The target is a bacterial protein containing a glycosyl hydrolase family 32 N-terminal domain, and the sequence used here may be just one domain of it. The site consists of strands near the end of that sequence and the surrounding loops, with a mix of aromatic, aliphatic and charged side chains.

Target sequence: MLLADDGPLLGASPQDPISLSYPWVVSTRDGFIIWYGSTVAWDAGNGEMLHVFNRATSSDGMVWAREGQAVTHSLGDAQAFSRPTVLRRDSGEWDMWFSYRAAPGRSYRIGHAASRDGCDWTLDLVGAVIDVFETGWDSQMTCYPFVFDHDGKRYMLYNGNGYGRTGFGLAVLDG

Starting minibinder, 73 residues: MSRRRIRRFAILQIDFSGLSSLENIEEIEVLEVIERGDEFVAILEVRTTDGDVHRKHIVFPDINLDTLDERVQ

Co-folded model of the target and the binder:
């Protein structure tokens, strides 16, 4: 359930049958777009939850049209998606960073997806991400990315081991 | 498509002096980052193992790529 000041912004529905979480809202010329986590199953059949990113739009921020799953998942490789950060490139194309788990027993990693139009997204789990390091505070987990732009540079805050118990990292996309 | 350029991540572990007073941190979430001149303020939500939730913030400097201790994937 995604909440506003005086009640749920979005509730359960056929597209969001269990739980909604982790909203990311972007203002557009025509209104608003929201990407959010939606629980499909607590166990996808492989011992790990299936939590996907769905998309909704609104012209006024009050009434929302749900548009279904935005980012394709891959059971065993990329599921249990959470905490999306969505930014637009100068070209008008879109980037999303997020947390995900692959198979059971794997800790969170950071994933990336790109989209030409904000609707159809292509996963990129290797290229534009930061993986765990061999040693140190982020050697077992990287998760919960928060991405922002400043002075033509793109920055990412992320948590290390233990969901940030060991500290935060700050990464810069240089290019 | 999604990857257009060679990327370099410069990584800096941020000290959490404002969080040192909290015991048994279970989870930290960044809610917002505010730009303020040469500094950033990250607004955090911190959950402790007793189930309490705390709103905190940290301040960190803007990154100068020429001076960072770089770790490369």
């Amino acid at each position: 359930m995604l909440l506003a000041d005086d009640g749920p912004l979005l509730g359960a529905s056929p597209q969001d049958p269990i739980s909604l979480s982790y909203p990311w809202v972007v203002s557009t010329r025509d209104g608003f777009i929201i990407w959010y986590g939606s629980t499909v199953a607590w166990d996808a059949g492989n011992g790990e939850m299936l939590h996907v990113f769905n998309r909704a739009t609104s012209s006024d921020g009050m009434v929302w049209a749900r548009e279904g799953q935005a980012v394709t998942h891959s059971l065993g490789d990329a599921q249990a998606f959470s905490r999306p950060t969505v930014l637009r490139r100068d070209s008008g194309e879109w980037d999303m960073w997020f947390s995900y788990r692959a198979a059971p027993g794997r800790s969170y990693r950071i994933g990336h997806a790109a989209s030409r139009d904000g609707c159809d997204w292509t996963l990129d789990l290797v290229g534009a991400v930061i993986d765990v390091f061999e040693t140190g505070w982020d050697s077992q987990m990287t998760c919960y990315p928060f991405v922002f732009d400043h002075d033509g540079k793109r920055y990412m805050l992320y948590n290390g081991n233990g969901y940030g118990r060991t500290g935060f990292g700050l990464a810069v996309l240089d290019g | 498509m999604s990857r257009r350029r060679i990327r370099r991540f410069a990584i800096l572990q941020i000290d959490f002096s404002g969080l040192s007073s909290l015991e048994n941190i279970e989870e930290i979430e960044v809610l917002e980052v505010i730009e303020r001149g040469d500094e950033f303020v990250a607004i955090l939500e911190v959950r402790t193992t007793d189930g309490d939730v705390h709103r905190k913030h940290i301040v960190f400097p803007d990154i100068n790529l020429d001076t960072l201790d770089e770790r490369v994937q």

All structures and outcomes here are computed predictions, and none comes from an assay. Every replacement is made in the binder, and each design is built on and compared with the current lead, initially the starting sequence.

What happens when glutamate 27 goes to aspartate and phenylalanine 60 to threonine, both in strands?

The design underperforms in silico by a wide margin. Glu27 forms a salt bridge with the target's Arg83 and a hydrogen bond with its Tyr144, while Phe60 rests on its Leu157 and Leu170. The new design cannot be placed reliably, so its contacts are unknown. Aspartate's shorter reach or threonine's smaller nonpolar surface could be responsible.

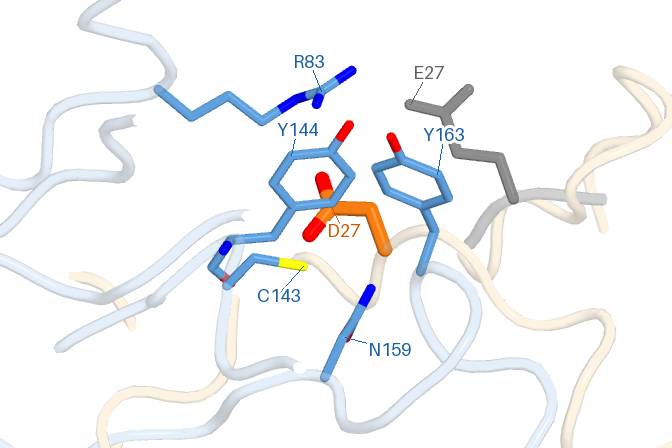
Glutamate 27 to aspartate, laid onto the earlier pose, with the old side chain gray, the new one orange and target residues, including Arg83, Tyr144 and Tyr163, blue. Here and below, any dashes link polar atoms that lie close in one sampled model; the text follows the consensus of the predictions, so the two can differ.

How does a design with phenylalanine 60 to leucine and arginine 71 to phenylalanine compare?

It performs about the same in silico, and the current lead stays. In a shifted pose, Leu60 meets the target's Phe148 instead of Leu157 and Leu170. Phe71 gives up arginine's packing on target Phe133 and salt bridge with Asp138, and the binder's Glu35 and Asp62 lose their hydrogen bonds to target His150. The contacts do not explain why these losses cost so little.

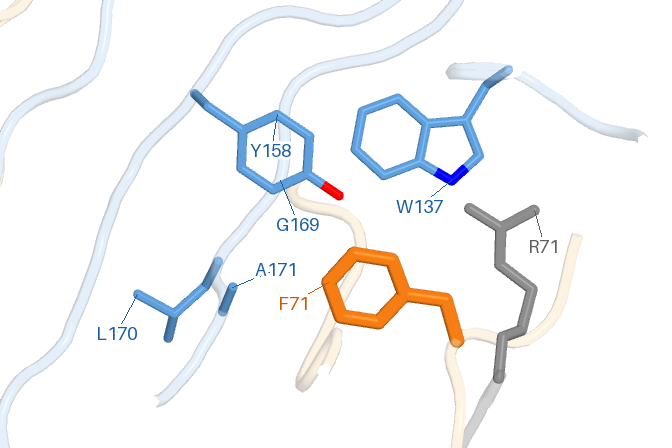
Arginine 71 to phenylalanine, with the old binder laid onto the new pose and target Trp137, Tyr158 and Leu170 drawn.

What follows from two loop replacements, phenylalanine 16 to lysine and aspartate 38 to asparagine?

This design greatly outperforms the start in silico and becomes the current lead. Phe16 only grazes the target's Gly164, Lys16 has no lasting contact, and Asn38 newly brushes target His150. The pose shifts, however: binder Ala10 pairs backbones with target Val172, and binder Arg7 hydrogen bonds to the backbone of target Val126. The gain may come from this reseating, though neither replacement is tested alone.

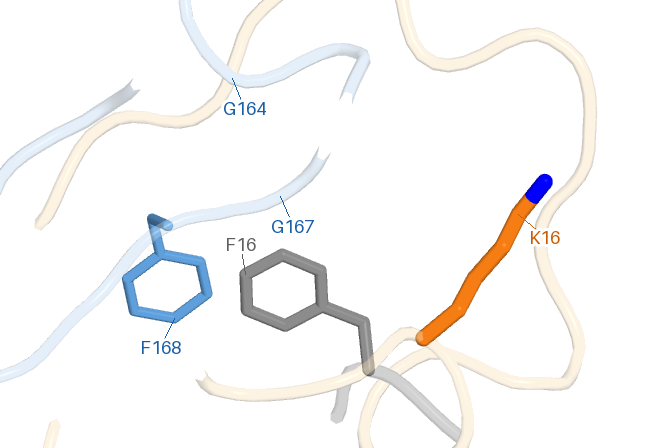
Phenylalanine 16 to lysine, with target Gly164, Gly167 and Phe168.

How do the strand replacements valine 30 to methionine and phenylalanine 40 to methionine fare?

The pair underperforms in silico. Met30 adds the target's Phe168 to valine's contacts with Phe146 and Leu157, while Met40 keeps target Phe148 and His150 but loses Leu170. The binder moves, and its Arg7 lets go of the target backbone at Val126, Gly127 and Val129. Flexible methionines may fix the pose less well than the stiffer residues they replace.

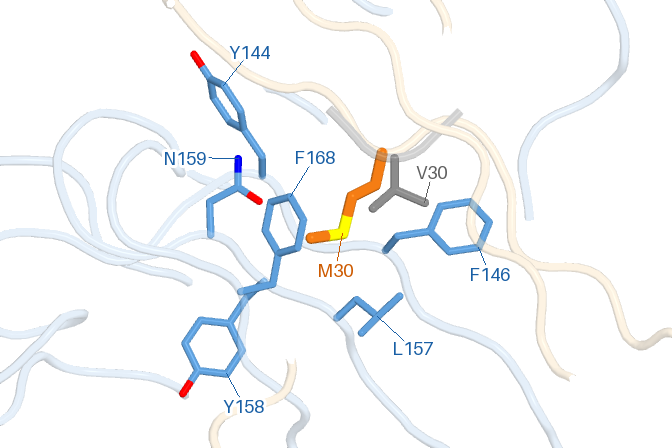
Valine 30 to methionine, with target Phe146, Leu157 and Phe168.

What is the effect of leucine 19 to glutamate, isoleucine 28 to lysine and arginine 71 to glutamate?

In silico the design underperforms severely. No dependable pose emerges, so only the old contacts offer clues. Ile28 packs on the target's Gly164 and Phe168, and Leu19 grazes the same ring, so both replacements bring charge toward a nonpolar surface. Glu71 puts a negative charge where arginine pairs with target Asp138. Any of these could contribute.

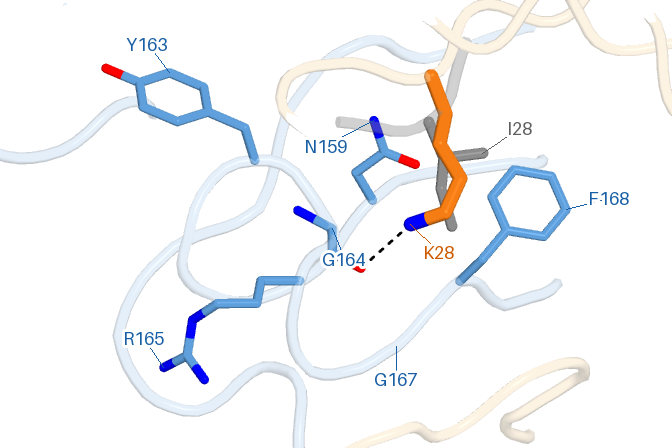
Isoleucine 28 to lysine, with target Asn159, Tyr163, Gly164 and Phe168.

Where do valine 33 to threonine and glutamate 39 to aspartate, both in strands, leave the design?

It underperforms the current lead in silico. Thr33 lies against the target's Phe146 and Phe148 just as valine does, and residue 39 skims target His150 either way. Yet the pose shifts, and binder Arg7 again loses its hydrogen bonds to the target backbone. A hydroxyl may suit those aromatic rings less well than a methyl group, but its effect is not isolated.

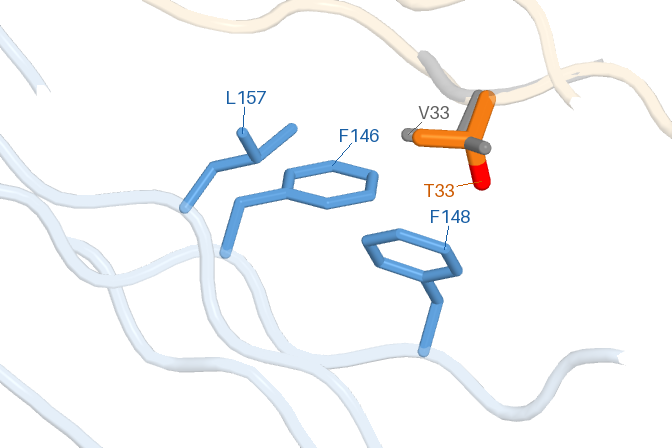
Valine 33 to threonine, with target Phe146, Phe148 and Leu157.

What comes of phenylalanine 9 to histidine, alanine 10 to lysine and glutamine 73 to asparagine?

Together they outperform the current lead in silico, and all are carried forward. In the first strand, His9 keeps the packing on the target's Ile130 and Phe133, and Lys10 keeps the backbone pairing with Val172. At the chain's end, Asn73 still hydrogen bonds to the backbone of target Asp131 and Val132. Binder Arg7 gains packing on target Val126 but loses its bond to Val129. These modest differences do not clearly explain the gain.

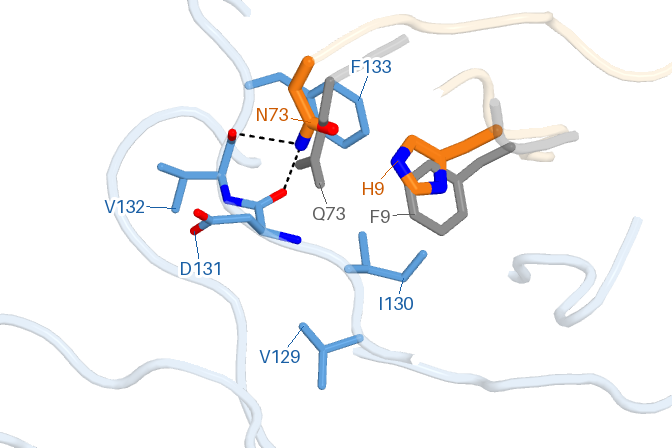
Glutamine 73 to asparagine and phenylalanine 9 to histidine, with target Ile130, Asp131, Val132 and Phe133.

How does the binder respond to valine 30 to threonine and glutamate 39 to serine?

The resulting design outperforms in silico and takes over as the current lead. Val30 touches the target's Phe146, Leu157 and Phe168, whereas the similarly sized Thr30 touches only Phe146. Ser39, like glutamate, just grazes target His150. Binder Asp62 is no longer close to target Asp151, so reduced repulsion between like charges may help.

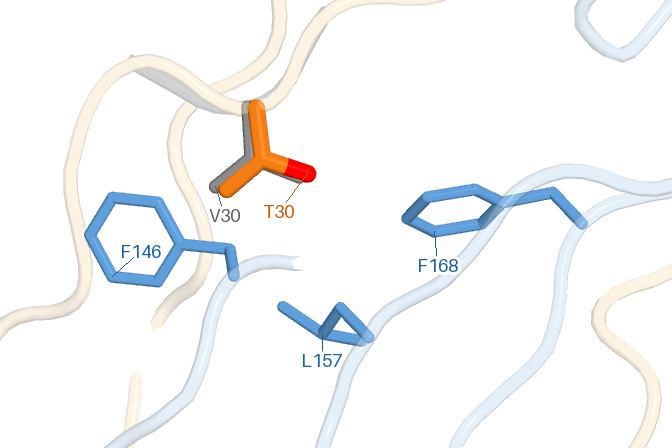
Valine 30 to threonine, with target Phe146, Leu157 and Phe168.

What about methionine 1 to leucine, glutamine 13 to phenylalanine and isoleucine 63 to leucine?

This combination underperforms heavily in silico. Residue 1 has no steady contact in either form, and Leu63 loses isoleucine's faint touch on the target's Tyr155 and Leu170. Gln13, in the first strand, packs on and hydrogen bonds to target Trp137, but Phe13 cannot make that bond and merely brushes Phe168. Binder Arg7 takes up backbone pairing with target Val172 and His9 leaves its partners, suggesting that the strand slips out of register.

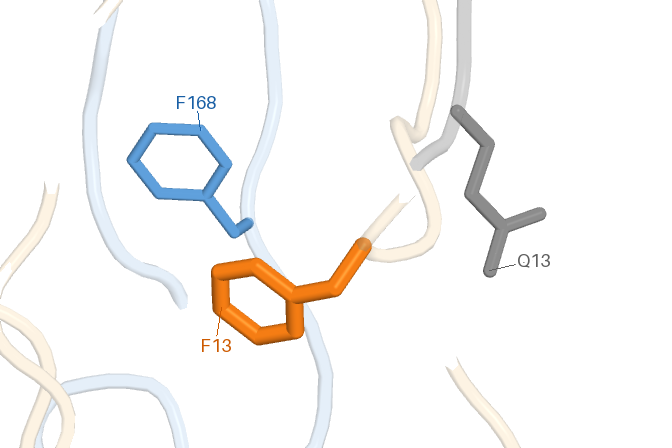
Glutamine 13 to phenylalanine, with the old binder laid onto the new pose and target Phe168 drawn.

How do threonine 30 to phenylalanine and arginine 71 to phenylalanine perform together?

They underperform by a large margin in silico. Phe30 reaches beyond the target's Phe146 to Leu157, Tyr158 and Phe168, but binder Leu44 loses Phe168, perhaps through crowding. Phe71 stays on target Phe133 while giving up the salt bridge with Asp138 and the hydrogen bond to the Thr135 backbone. Since Phe71 also appears in an earlier design that holds level, suspicion leans toward position 30, although the backgrounds differ.

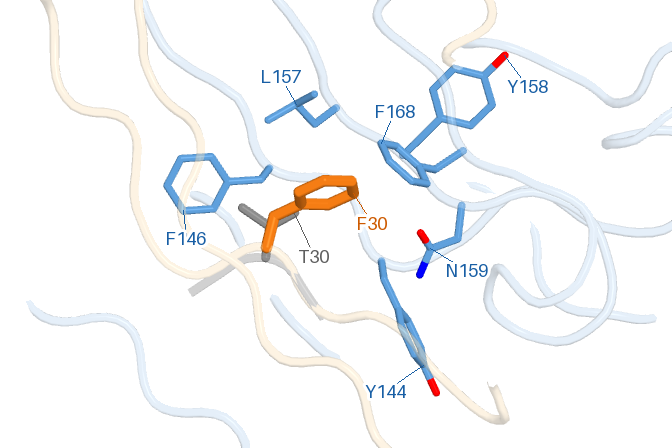
Threonine 30 to phenylalanine, with target Phe146, Leu157, Tyr158 and Phe168.

What results from lysine 10 to alanine and threonine 30 to valine?

The design strongly underperforms in silico. Val30 regains the target's Leu157 and Phe168, but Ala10 moves from target Val172 to Trp137, and binder Arg7 pairs with Val172 instead. The first strand seems to have slipped again. An earlier lead holds that pairing with both Ala10 and Val30, so their effect probably depends on the surrounding sequence.

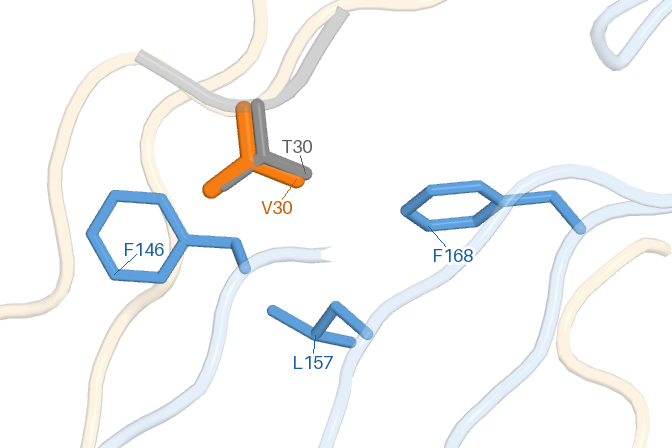
Threonine 30 to valine, with target Phe146, Leu157 and Phe168.

How does a design carrying isoleucine 11 to phenylalanine and threonine 30 to tyrosine do?

In silico it underperforms, and by a lot. Phe11 adds the target's Ile130 to isoleucine's contacts with Phe133, Tyr158 and Ala171. Tyr30 spreads from target Phe146 across Leu157 and Phe168, hydrogen bonding to Asn159 and the Tyr158 backbone. As with Phe30, binder Leu44 loses target Phe168 and His9 loses Phe133. The larger rings may gain contacts at the expense of the overall fit.

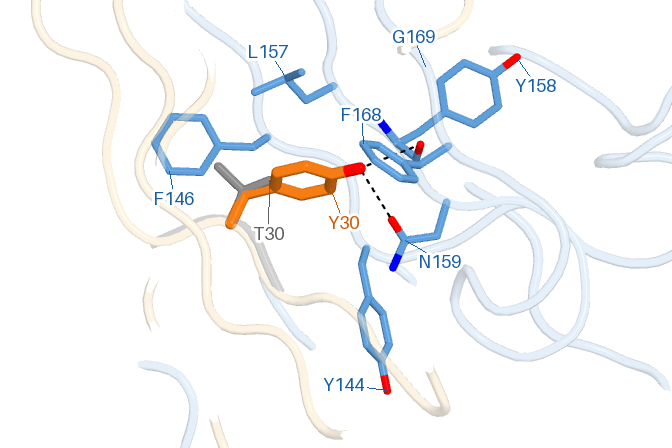
Threonine 30 to tyrosine, with target Phe146, Leu157, Tyr158, Asn159 and Phe168.

What do leucine 31 to methionine, in a strand, and leucine 68 to glutamate, in a loop, bring?

The current lead stays, as this design underperforms in silico. Residue 31 only skims the target's Phe146 in either form. Glu68 loses leucine's light touch on target Val172, and binder Leu65 comes away from target Lys153. The new charge may unsettle this loop, though the evidence is thin.

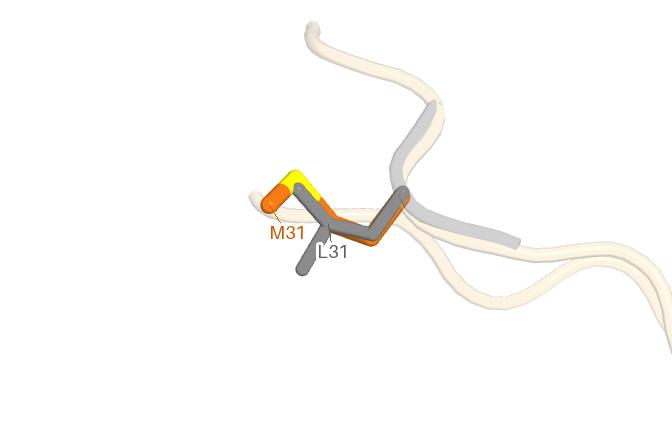
Leucine 31 to methionine, with no target residue close enough to be drawn.

What is the outcome of isoleucine 6 to proline and glycine 18 to glutamate, both in loops?

The design outperforms in silico, making it the current lead. Neither position holds a steady target contact before or after. Nearby, though, binder Lys16 now packs on the target's Thr166 and hydrogen bonds to its backbone, and binder Leu19 settles on target Phe168. Adding a proline and removing a glycine both restrict backbone motion, which may steady the loops in a useful shape.

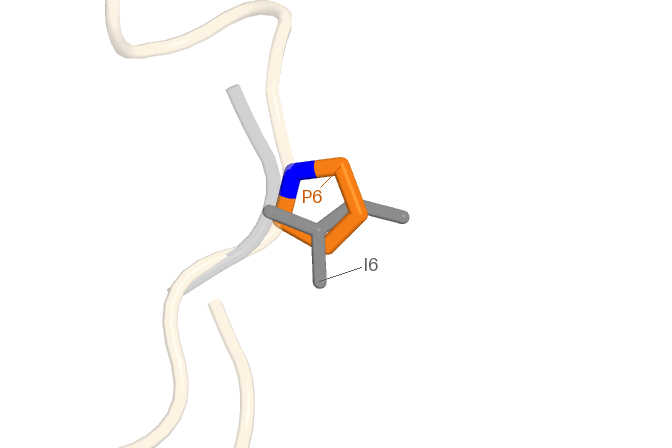
Isoleucine 6 to proline, with no target residue near enough to be shown.

How do lysine 16 to arginine, isoleucine 25 to glutamine and leucine 31 to isoleucine turn out?

The trio underperforms in silico. Arg16 keeps the hydrogen bond to the backbone of the target's Thr166 but loses lysine's packing there. Gln25 turns a faint contact with target Gly164 into a hydrogen bond to its backbone, and Ile31, like leucine, hardly meets target Phe146. The new bond may not repay the lost packing, but the contacts give no firm explanation.

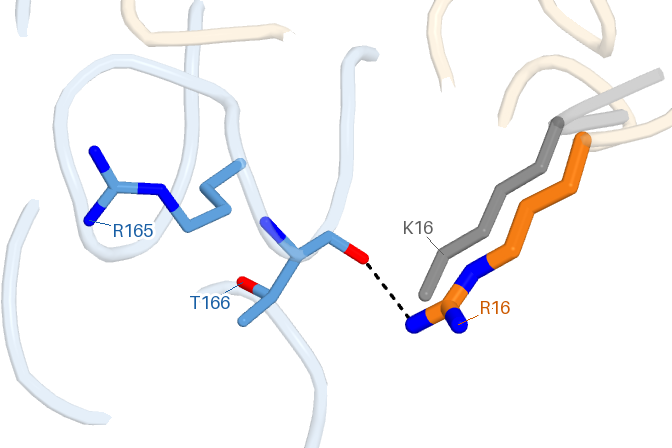
Lysine 16 to arginine, with target Arg165 and Thr166.

The best design overall is the one that introduces Pro6 and Glu18, and it also carries His9, Lys10, Lys16, Thr30, Asn38, Ser39 and Asn73. It far outperforms the start in silico, and its interface is predicted with confidence.

Final sequence: MSRRRPRRHKILQIDKSELSSLENIEEIETLEVIERGNSFVAILEVRTTDGDVHRKHIVFPDINLDTLDERVN

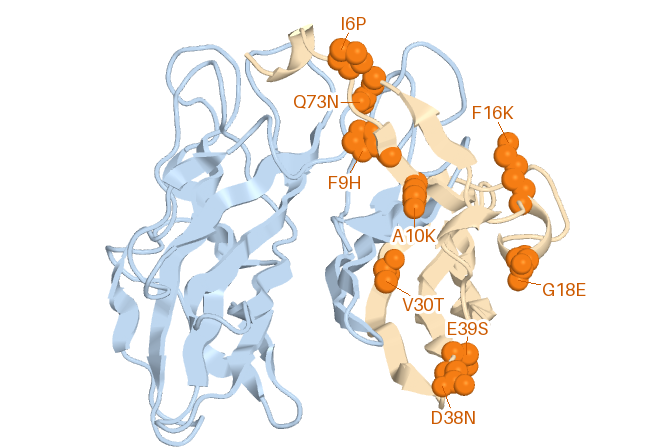
The final complex, with the target pale blue, the binder pale orange and the side chains that differ from the start as orange spheres.

For this target, the predictions favor a binder strand held in register, with Lys10, Leu12 and Ile14 pairing backbones with the target's Val172, Leu170 and Phe168. They favor nonpolar side chains at binder positions 11, 14, 19, 28, 33, 40, 44 and 60, covering a surface that includes the target's Phe133, Phe146, Phe148, Leu157, Phe168 and Leu170. Position 30 does best in designs with a compact threonine.

Around that core, the favored designs keep polar side chains with enough reach. Binder Glu27 and Glu29 pair with target Arg83, Arg71 with target Asp138, Gln13 with target Trp137 and Glu35 with target His150, while binder Arg7, Lys16 and Asn73 hydrogen bond to the backbone of target loops.

Because the replacements come in groups, the cautions are inferences. The predictions argue against bulky residues at binder position 30, new charges facing target Phe168, shortening binder Glu27, and changes that shift the first strand or remove the hydrogen bond from Gln13. They favor a well-seated binder over one that simply adds contacts.